The target is a carboxymuconolactone decarboxylase-like domain-containing protein from Alteromonadales.

Target sequence: MSTRIDQNDVYRLAPRILKNLTGLSEQSSASPFGASLIGLIRLRVSQINGCAFCMHMHAAELRAEGELQERLDILATWREVPDAFSAAEQSALHWAETLTTVTDGVTDADFAVVSDVFDKQAIVELTTIILEINSWNRISIGFGFVPEMTHQ

Starting minibinder sequence: SREAKEIVRDKLDRHPYIAQRFSQYLHLLGEIGDEEVIDDFQRFVDSLGLGVEIDLRRLRDYLREQGDYSLDAAYDFLAQ

The predicted pose of the binder on its target:
């Protein structure tokens, strides 16, 4: 994949992208979502969208925070290993997948999965994270950003 | 100061997402560096809870003088 518009140019040409996306996912004090769950959501959404740039970033962030490599390895198949992820994680991941594949439809049953675990405040807070990462993915994929690989 | 550099570098090394956004703001600061960018970057820095005051106008001038908007250049500024 080759870069179409360089990162520095993207954010120079429209600085409000940086300001508003970083603001969009800011969590209020009422939010129950910590860095670990937010990172898992961002990584899972990036996997679904096929964003190498964002996958590289969020996997590194999760490892730096002490996330277990085994959980990262199976995140894409979290539904097959329910004992590896908490009920809160499973509920949030379900909602993230649902909204990332939104053209497949969103049913009352999809919403019940998240509403059985989280109240309205938390669901909306979670949704801001999902919106933000999908937007970063679209920018990165659309303009062809590639991760810098370290090889060690 | 070296303490300020170490506090900022430690935060960014532990949080690649924040490091990426910080780096993007450095480029905006050097390339545009108007009051709106300074205000936005200041709000972003405040949100990090570092307890370190960064003079963004002096940082802008330093980056422009160096011709280098990288994190390494920002760390050099902070170490002063």
């Amino acid at each position: 994949m080759s870069t179409r518009i360089d990162q520095n140019d993207v954010y120079r040409l429209a600085p409000r992208i940086l300001k508003n996306l970083t603001g969009l996912s800011e969590q209020s004090s009422a939010s129950p979502f910590g860095a670990s769950l937010i990172g898992l959501i961002r990584l899972r959404v990036s996997q679904i969208n096929g964003c190498a740039f964002c996958m590289h970033m969020h996997a590194a962030e999760l490892r730096a925070e002490g996330e277990l490599q085994e959980r990262l390895d199976i995140l894409a198949t979290w539904r097959e290993v329910p004992d590896a992820f908490s009920a809160a994680e499973q509920s949030a991941l379900h909602w993230a997948e649902t909204l990332t594949t939104v053209t497949d439809g969103v049913t009352d049953a999809d919403f019940a999965v998240v509403s059985d675990v989280f109240d309205k405040q938390a669901i909306v807070e979670l949704t801001t994270i999902i919106l933000e990462i999908n937007s970063w993915n679209r920018i990165s994929i659309g303009f062809g950003f590639v991760p810098e690989m370290t090889h060690q | 100061s070296r303490e300020a550099k170490e506090i900022v570098r430690d935060k960014l090394d532990r949080h690649p997402y924040i490091a990426q956004r910080f780096s993007q703001y450095l480029h905006l600061l050097g390339e545009i560096g108007d009051e709106e960018v300074i205000d936005d970057f200041q709000r972003f820095v405040d949100s990090l809870g570092l307890g370190v005051e960064i003079d963004l106008r002096r940082l802008r001038d330093y980056l422009r003088e160096q011709g280098d908007y990288s994190l390494d250049a920002a760390y050099d500024f902070l170490a002063q």

All structures and outcomes here are computed predictions, not measurements.

## Trial 1: Leu28

Here is the takeaway for mutating the binder's Leu28 to Asp: predicted binding deteriorates sharply. Leu28, in helix 2, rests against the target's Tyr11 and Pro15, whereas the variant has no reliable placement. Burying a charge against these rings is probably costly.

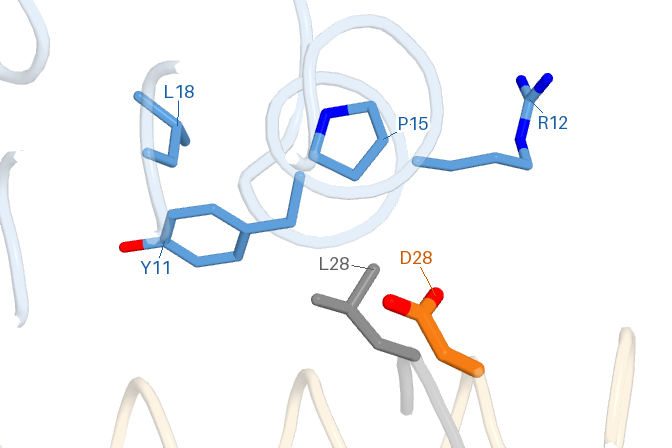
Leu28 to Asp near target Tyr11 and Pro15, with the old side chain gray, the new one orange and target residues blue. Only one of the repeated predictions is pictured each time, with dashes for its possible hydrogen bonds; the discussion ignores those that don't recur across predictions.

## Trial 2: Leu28

After Leu28 to Gln, the predicted affinity is much lower. Again no dependable binding geometry emerges. Glutamine is neutral, so the trouble seems to extend from charge to polarity in general.

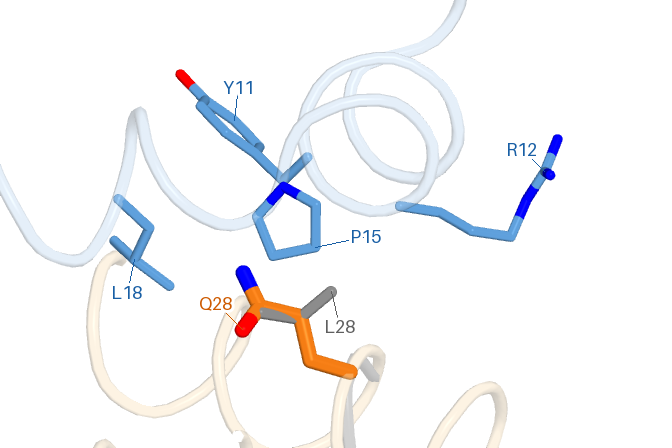
Leu28 to Gln, overlaid on the earlier pose, near target Tyr11 and Pro15.

## Trial 3: Arg21

With Arg21 to Gln in place, the binder is predicted to roughly match the running best. Arginine lies against the target's Leu18, Thr22 and Trp136, while the shorter glutamine reaches only Thr22. Arginine's charge and extra reach apparently add little here.

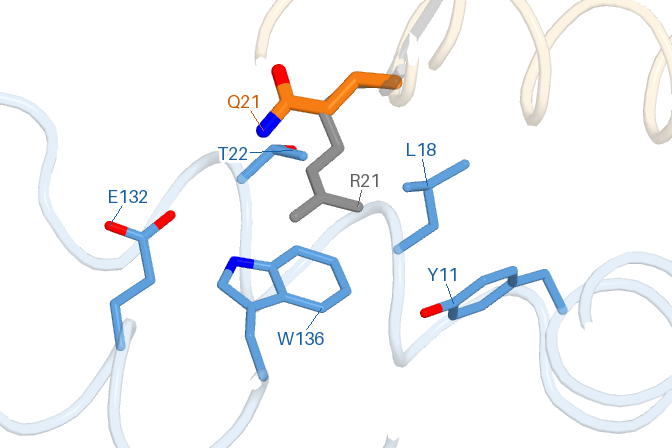
Arg21 to Gln near target Leu18, Thr22 and Trp136.

## Trial 4: His15 and Pro16

Together, His15 to Gly and Pro16 to Asn push predicted binding far downward. Loop residue 15 only grazes the target either way. Proline's packing on the target's Ala60 and Glu61 gives way to a backbone hydrogen bond with Glu61, and the binder shifts. Both mutations add flexibility where helix 2 begins, a plausible cost, though their effects cannot be separated.

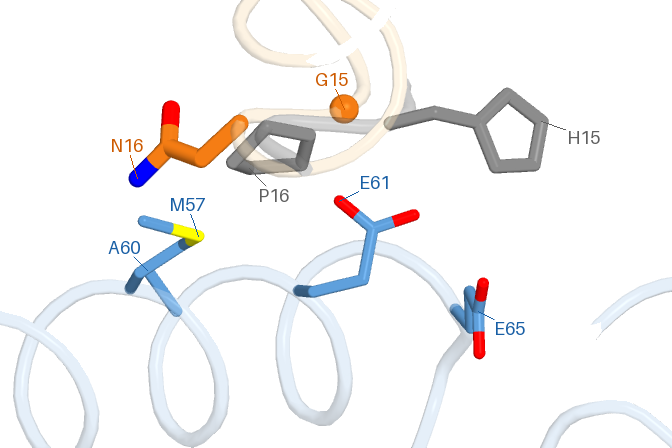
His15 to Gly and Pro16 to Asn near target Ala60, Glu61 and Glu65.

## Trial 5: Gln24 and Leu28

The takeaway for Gln24 to Val with Leu28 to Gln is that modelled binding deteriorates greatly. Gln24 hydrogen-bonds to the target's Gln7 and touches its Tyr11 and Leu18, but the variant cannot be positioned with confidence. Gln28 alone does similar damage, so valine's effect remains unknown.

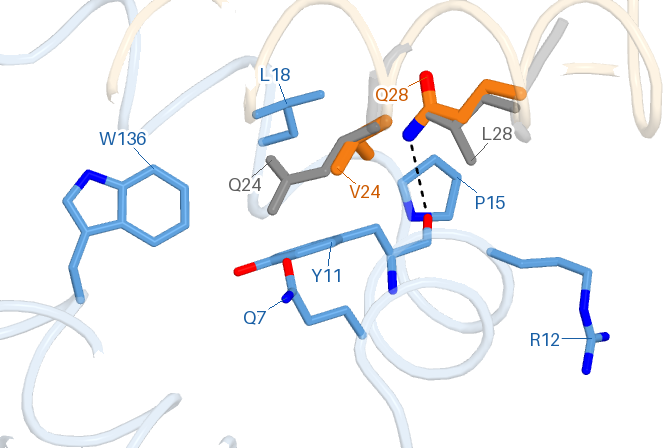
Gln24 to Val and Leu28 to Gln near target Gln7, Tyr11, Pro15 and Leu18.

## Trial 6: His15 and Leu28

After His15 to Thr and Leu28 to Ile, the computed affinity is about the same. Thr15 stays peripheral. The binder shifts, and Ile28 meets the target's Leu18, Lys19 and Thr22 in place of Tyr11 and Pro15. Unlike Asp and Gln, isoleucine keeps this position nonpolar, which may be why it is tolerated. The starting design remains the running best.

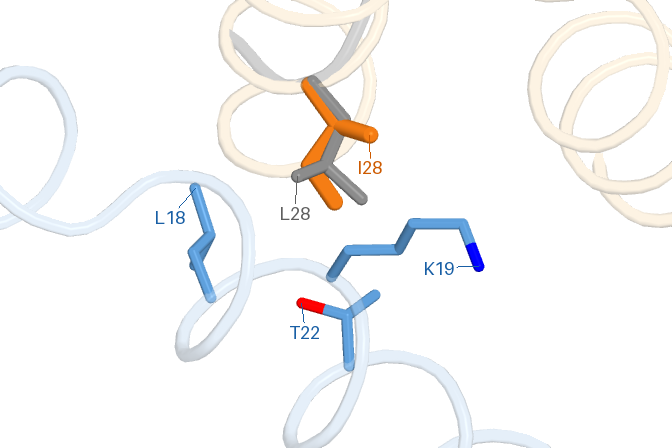
Leu28 to Ile near target Leu18, Lys19 and Thr22, with the old binder overlaid on the new pose.

## Trial 7: Asp40

With Asp40 to Glu in place, the binder is predicted to fall far short of the running best. Asp40, in helix 3, forms a salt bridge with the target's Lys19. Glutamate keeps the charge but is one carbon longer, and the variant has no trustworthy pose. Side-chain length may matter here.

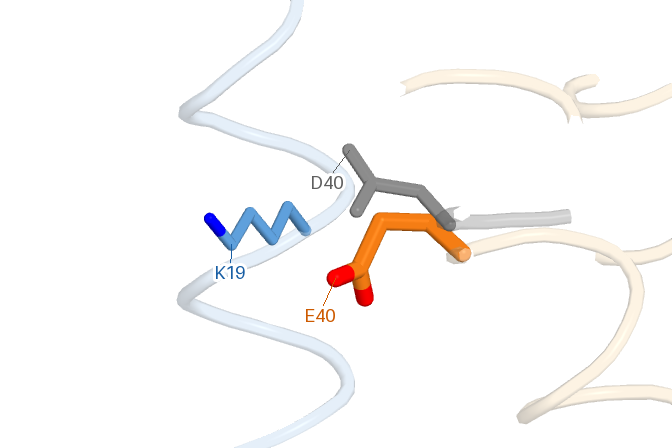
Asp40 to Glu beside target Lys19.

## Trial 8: His27

Basically, His27 to Tyr pushes predicted binding upward. Tyrosine keeps histidine's hydrogen bond and packing with the target's Asn8, and its larger ring also reaches Tyr11 and Arg12, which probably helps. The binder shifts too: its His15 engages the target's Glu61 and Ala64, while its Tyr17 loses a hydrogen bond to the target's Glu132. This design becomes the running best.

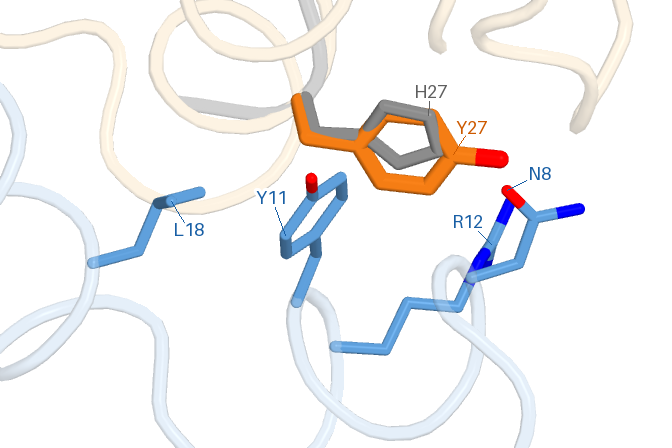
His27 to Tyr near target Asn8, Tyr11 and Arg12, with the old binder overlaid on the new pose.

## Trial 9: Gln20 and Arg21

For Gln20 to Trp with Arg21 to Ile, the takeaway is that predicted binding improves. Trp20 retains glutamine's hydrogen bond to the target's Gln7 and contacts with Phe53 and Met57, trades a hydrogen bond to Tyr11 for packing, and adds Trp136. Arg21, in the Tyr27 design, bonds to the target's Ser25 and Glu26; Ile21 instead settles on Leu18, Thr22 and Trp136.

The binder moves again, releasing those His15 contacts and letting its Tyr17 hydrogen-bond to the target's Glu132 and Trp136. Better burial of nonpolar surface is a likely explanation, though neither mutation can be credited alone. Both join Tyr27 in the running best.

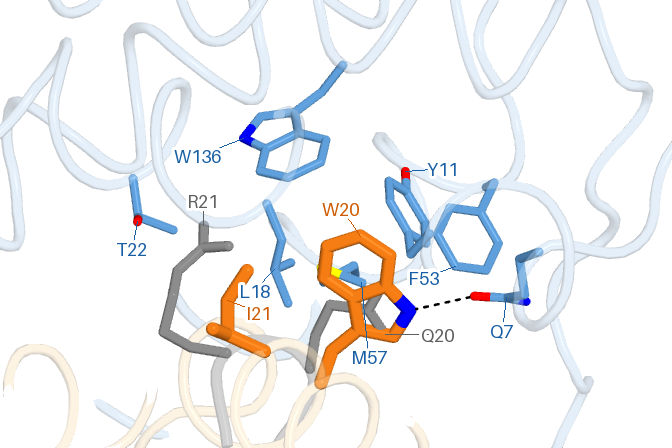
Gln20 to Trp and Arg21 to Ile near target Gln7, Leu18, Phe53, Met57 and Trp136.

## Trial 10: Arg14 and Arg43

After Arg14 to Lys and Arg43 to Glu, the expected affinity is essentially unchanged. Residue 14 only brushes the target near Ala64. Glu43 replaces a like-charge encounter with the target's Lys19 by a salt bridge. That looks favorable, and the contacts do not explain the lack of gain.

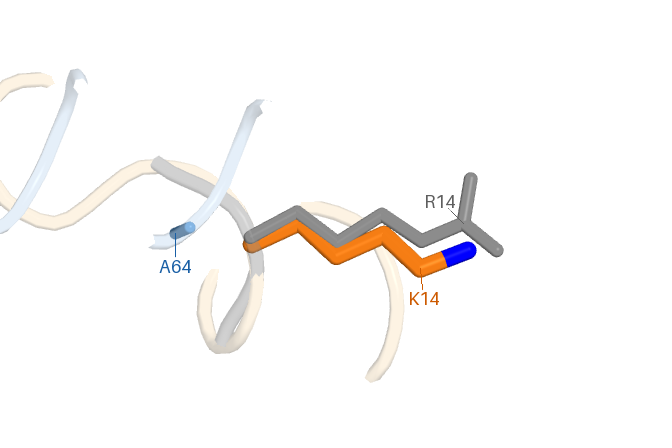
Arg14 to Lys beside target Ala64.

## Trial 11: Pro16 and Tyr17

With Pro16 to Lys and Tyr17 to Phe in place, the binder is predicted to badly underperform the running best. Lys16 keeps contact with the target's Glu61 but loses Ala60. Phe17 still sits among the target's Arg42, Met57, His58 and Trp136, but loses tyrosine's hydrogen bonds to Glu132 and Trp136 and a backbone bond to Glu61. Either mutation could contribute.

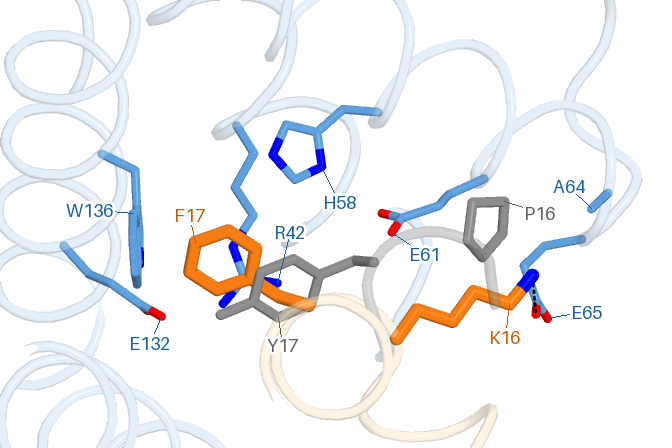
Pro16 to Lys and Tyr17 to Phe near target Arg42, Glu61, Glu132 and Trp136.

## Trial 12: Ile21

Ile21 to Met pushes computed binding downward. Methionine keeps the target's Thr22 but leaves Leu18 and Trp136 for Ser25 and Glu26. The binder shifts, and its Tyr17 loses both side-chain hydrogen bonds. Being nonpolar is evidently not enough; isoleucine's compact, branched shape may better suit this pose.

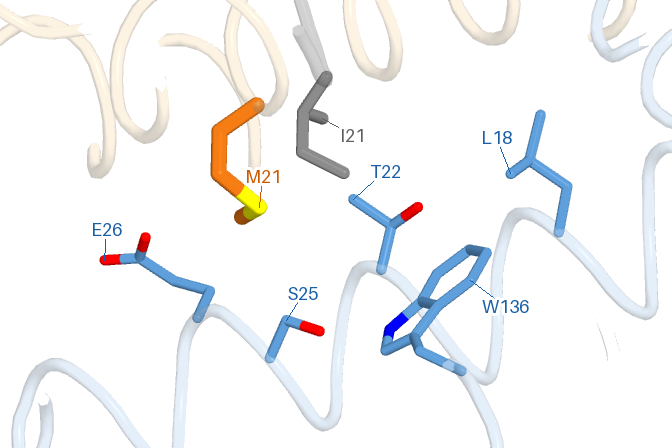
Ile21 to Met near target Leu18, Thr22, Ser25, Glu26 and Trp136.

## Trial 13: Asp13

The takeaway for Asp13 to Asn is that predicted binding holds steady. Neither side chain at this helix 1 position makes lasting contact with the target, so the charge seems dispensable. The binder's Tyr17 loses its packing on the target's Trp136 without apparent cost.

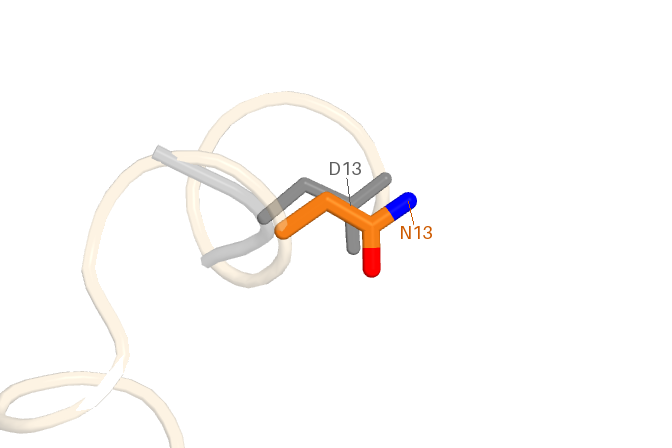
Asp13 to Asn, with no target residue near enough to draw.

## Trial 14: Pro16

After Pro16 to Lys alone, the predicted affinity is lower. Lysine keeps the contacts with the target's Ala60 and Glu61 and adds a backbone hydrogen bond. Elsewhere some contacts form and others lapse, including that of the binder's Ile21 with the target's Leu18. Proline's rigidity may help seat helix 2. The loss is smaller than in trial 11, suggesting that Phe17 adds to the damage there.

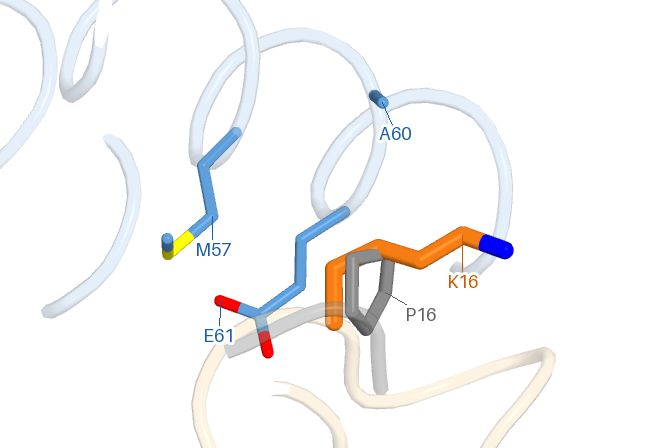
Pro16 to Lys near target Met57, Ala60 and Glu61.

## Trial 15: Trp20

With Trp20 to Leu in place, the binder is expected to underperform the running best. Leucine still touches the target's Phe53 and Met57 but misses Tyr11 and Trp136. It also cannot hydrogen-bond to the target's Gln7, and the binder's Gln24 loses its own bond to that residue. Leaving Gln7 without these partners may account for the loss.

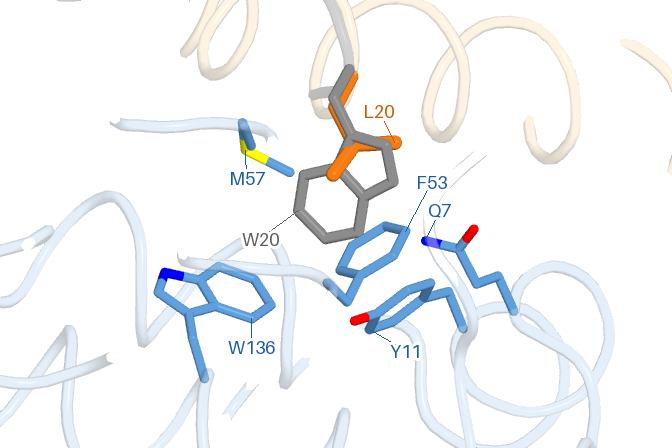
Trp20 to Leu near target Gln7, Tyr11, Phe53, Met57 and Trp136.

## Trial 16: Ile21 and Glu31

Basically, Ile21 to Gln with Glu31 to Tyr moves predicted binding almost nowhere. Gln21 gives up isoleucine's packing, and the binder shifts much as it does with Met21. Where Glu31 only skims the target's Arg12, Tyr31 hydrogen-bonds to Asn8 and lies against Tyr11, Arg12 and Pro15. A gain may offset a loss, but neither is isolated.

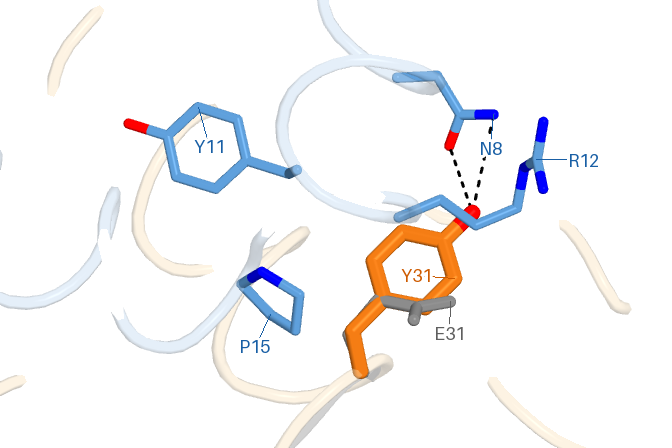
Glu31 to Tyr near target Asn8, Tyr11, Arg12 and Pro15, with the old binder overlaid on the new pose.

## Trial 17: Tyr17 and Trp20

For Tyr17 to Phe with Trp20 to Asn, the takeaway is that modelled binding stays about level. Phe17 loses the hydroxyl's hydrogen bonds but keeps its packing and its backbone bond to the target's Glu61. Asn20 loses most of tryptophan's packing yet, unlike leucine, still hydrogen-bonds to the target's Gln7. That bond may matter more than bulk, though the contacts do not fully explain this tolerance.

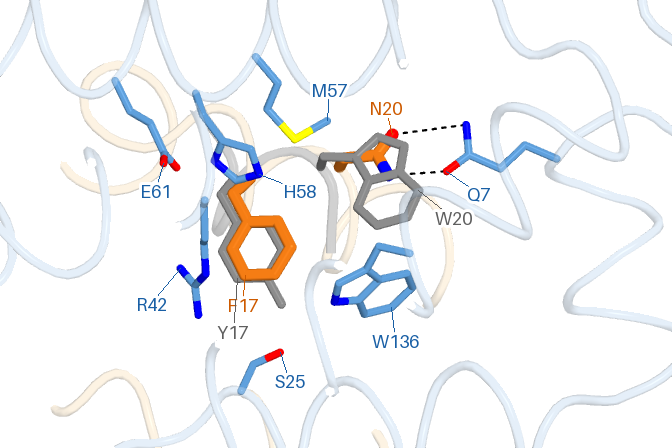
Tyr17 to Phe and Trp20 to Asn near target Gln7, Arg42, Met57 and Trp136.

## Trial 18: Asp13

After Asp13 to Glu, the predicted affinity is about the same. The longer side chain likewise finds no stable partner on the target, consistent with a position outside the interface.

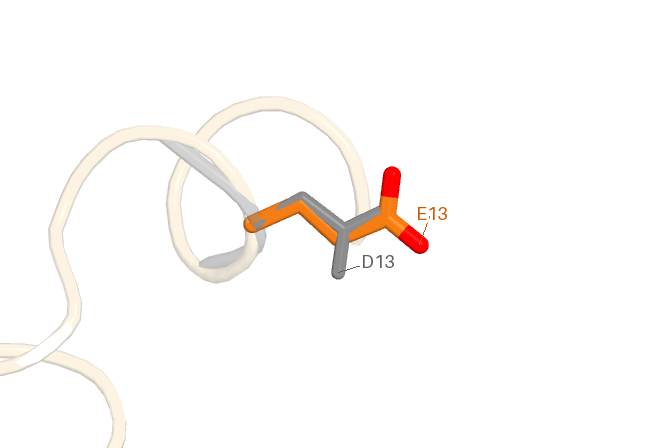
Asp13 to Glu, with no target residue within drawing range.

## What the target favors

The best design overall comes from trial 9 and carries Gln20 to Trp, Arg21 to Ile and His27 to Tyr. It is predicted to bind far better than the start, with a confidently modelled interface.

Final sequence: SREAKEIVRDKLDRHPYIAWIFSQYLYLLGEIGDEEVIDDFQRFVDSLGLGVEIDLRRLRDYLREQGDYSLDAAYDFLAQ

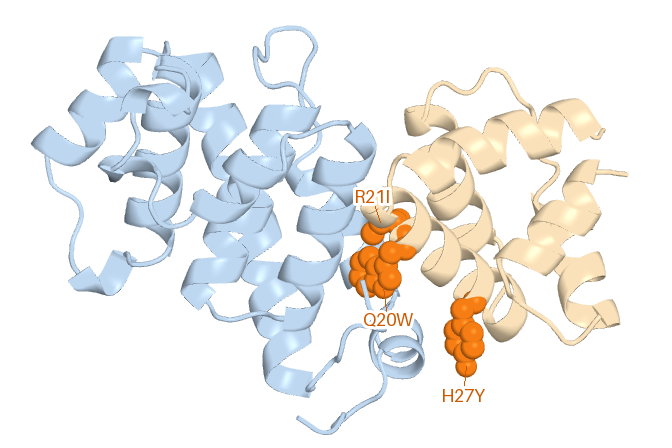
The final complex, with the target pale blue, the binder pale orange and side chains that differ from the start as orange spheres.

Binder helix 2 carries most of the interface. The predictions favor proline at 16, against the target's Ala60 and Glu61, and an aromatic ring at 17, among its Arg42, Met57, His58 and Trp136; the tyrosine hydroxyl is not always needed. At 20 they favor a hydrogen-bond partner for the target's Gln7, with tryptophan paired with Ile21 to cover the nonpolar surface around its Trp136. The binder's Gln24 also bonds to Gln7, though it is never tested alone. Tyrosine suits 27, beside the target's Asn8 and Arg12, leucine or isoleucine suits 28, and aspartate at 40 pairs with the target's Lys19.

The predictions disfavor polar side chains at 28, replacing Pro16, leucine at 20, methionine at 21 and glutamate at 40, while the mutations tried at binder positions 13, 14 and 43 make little difference.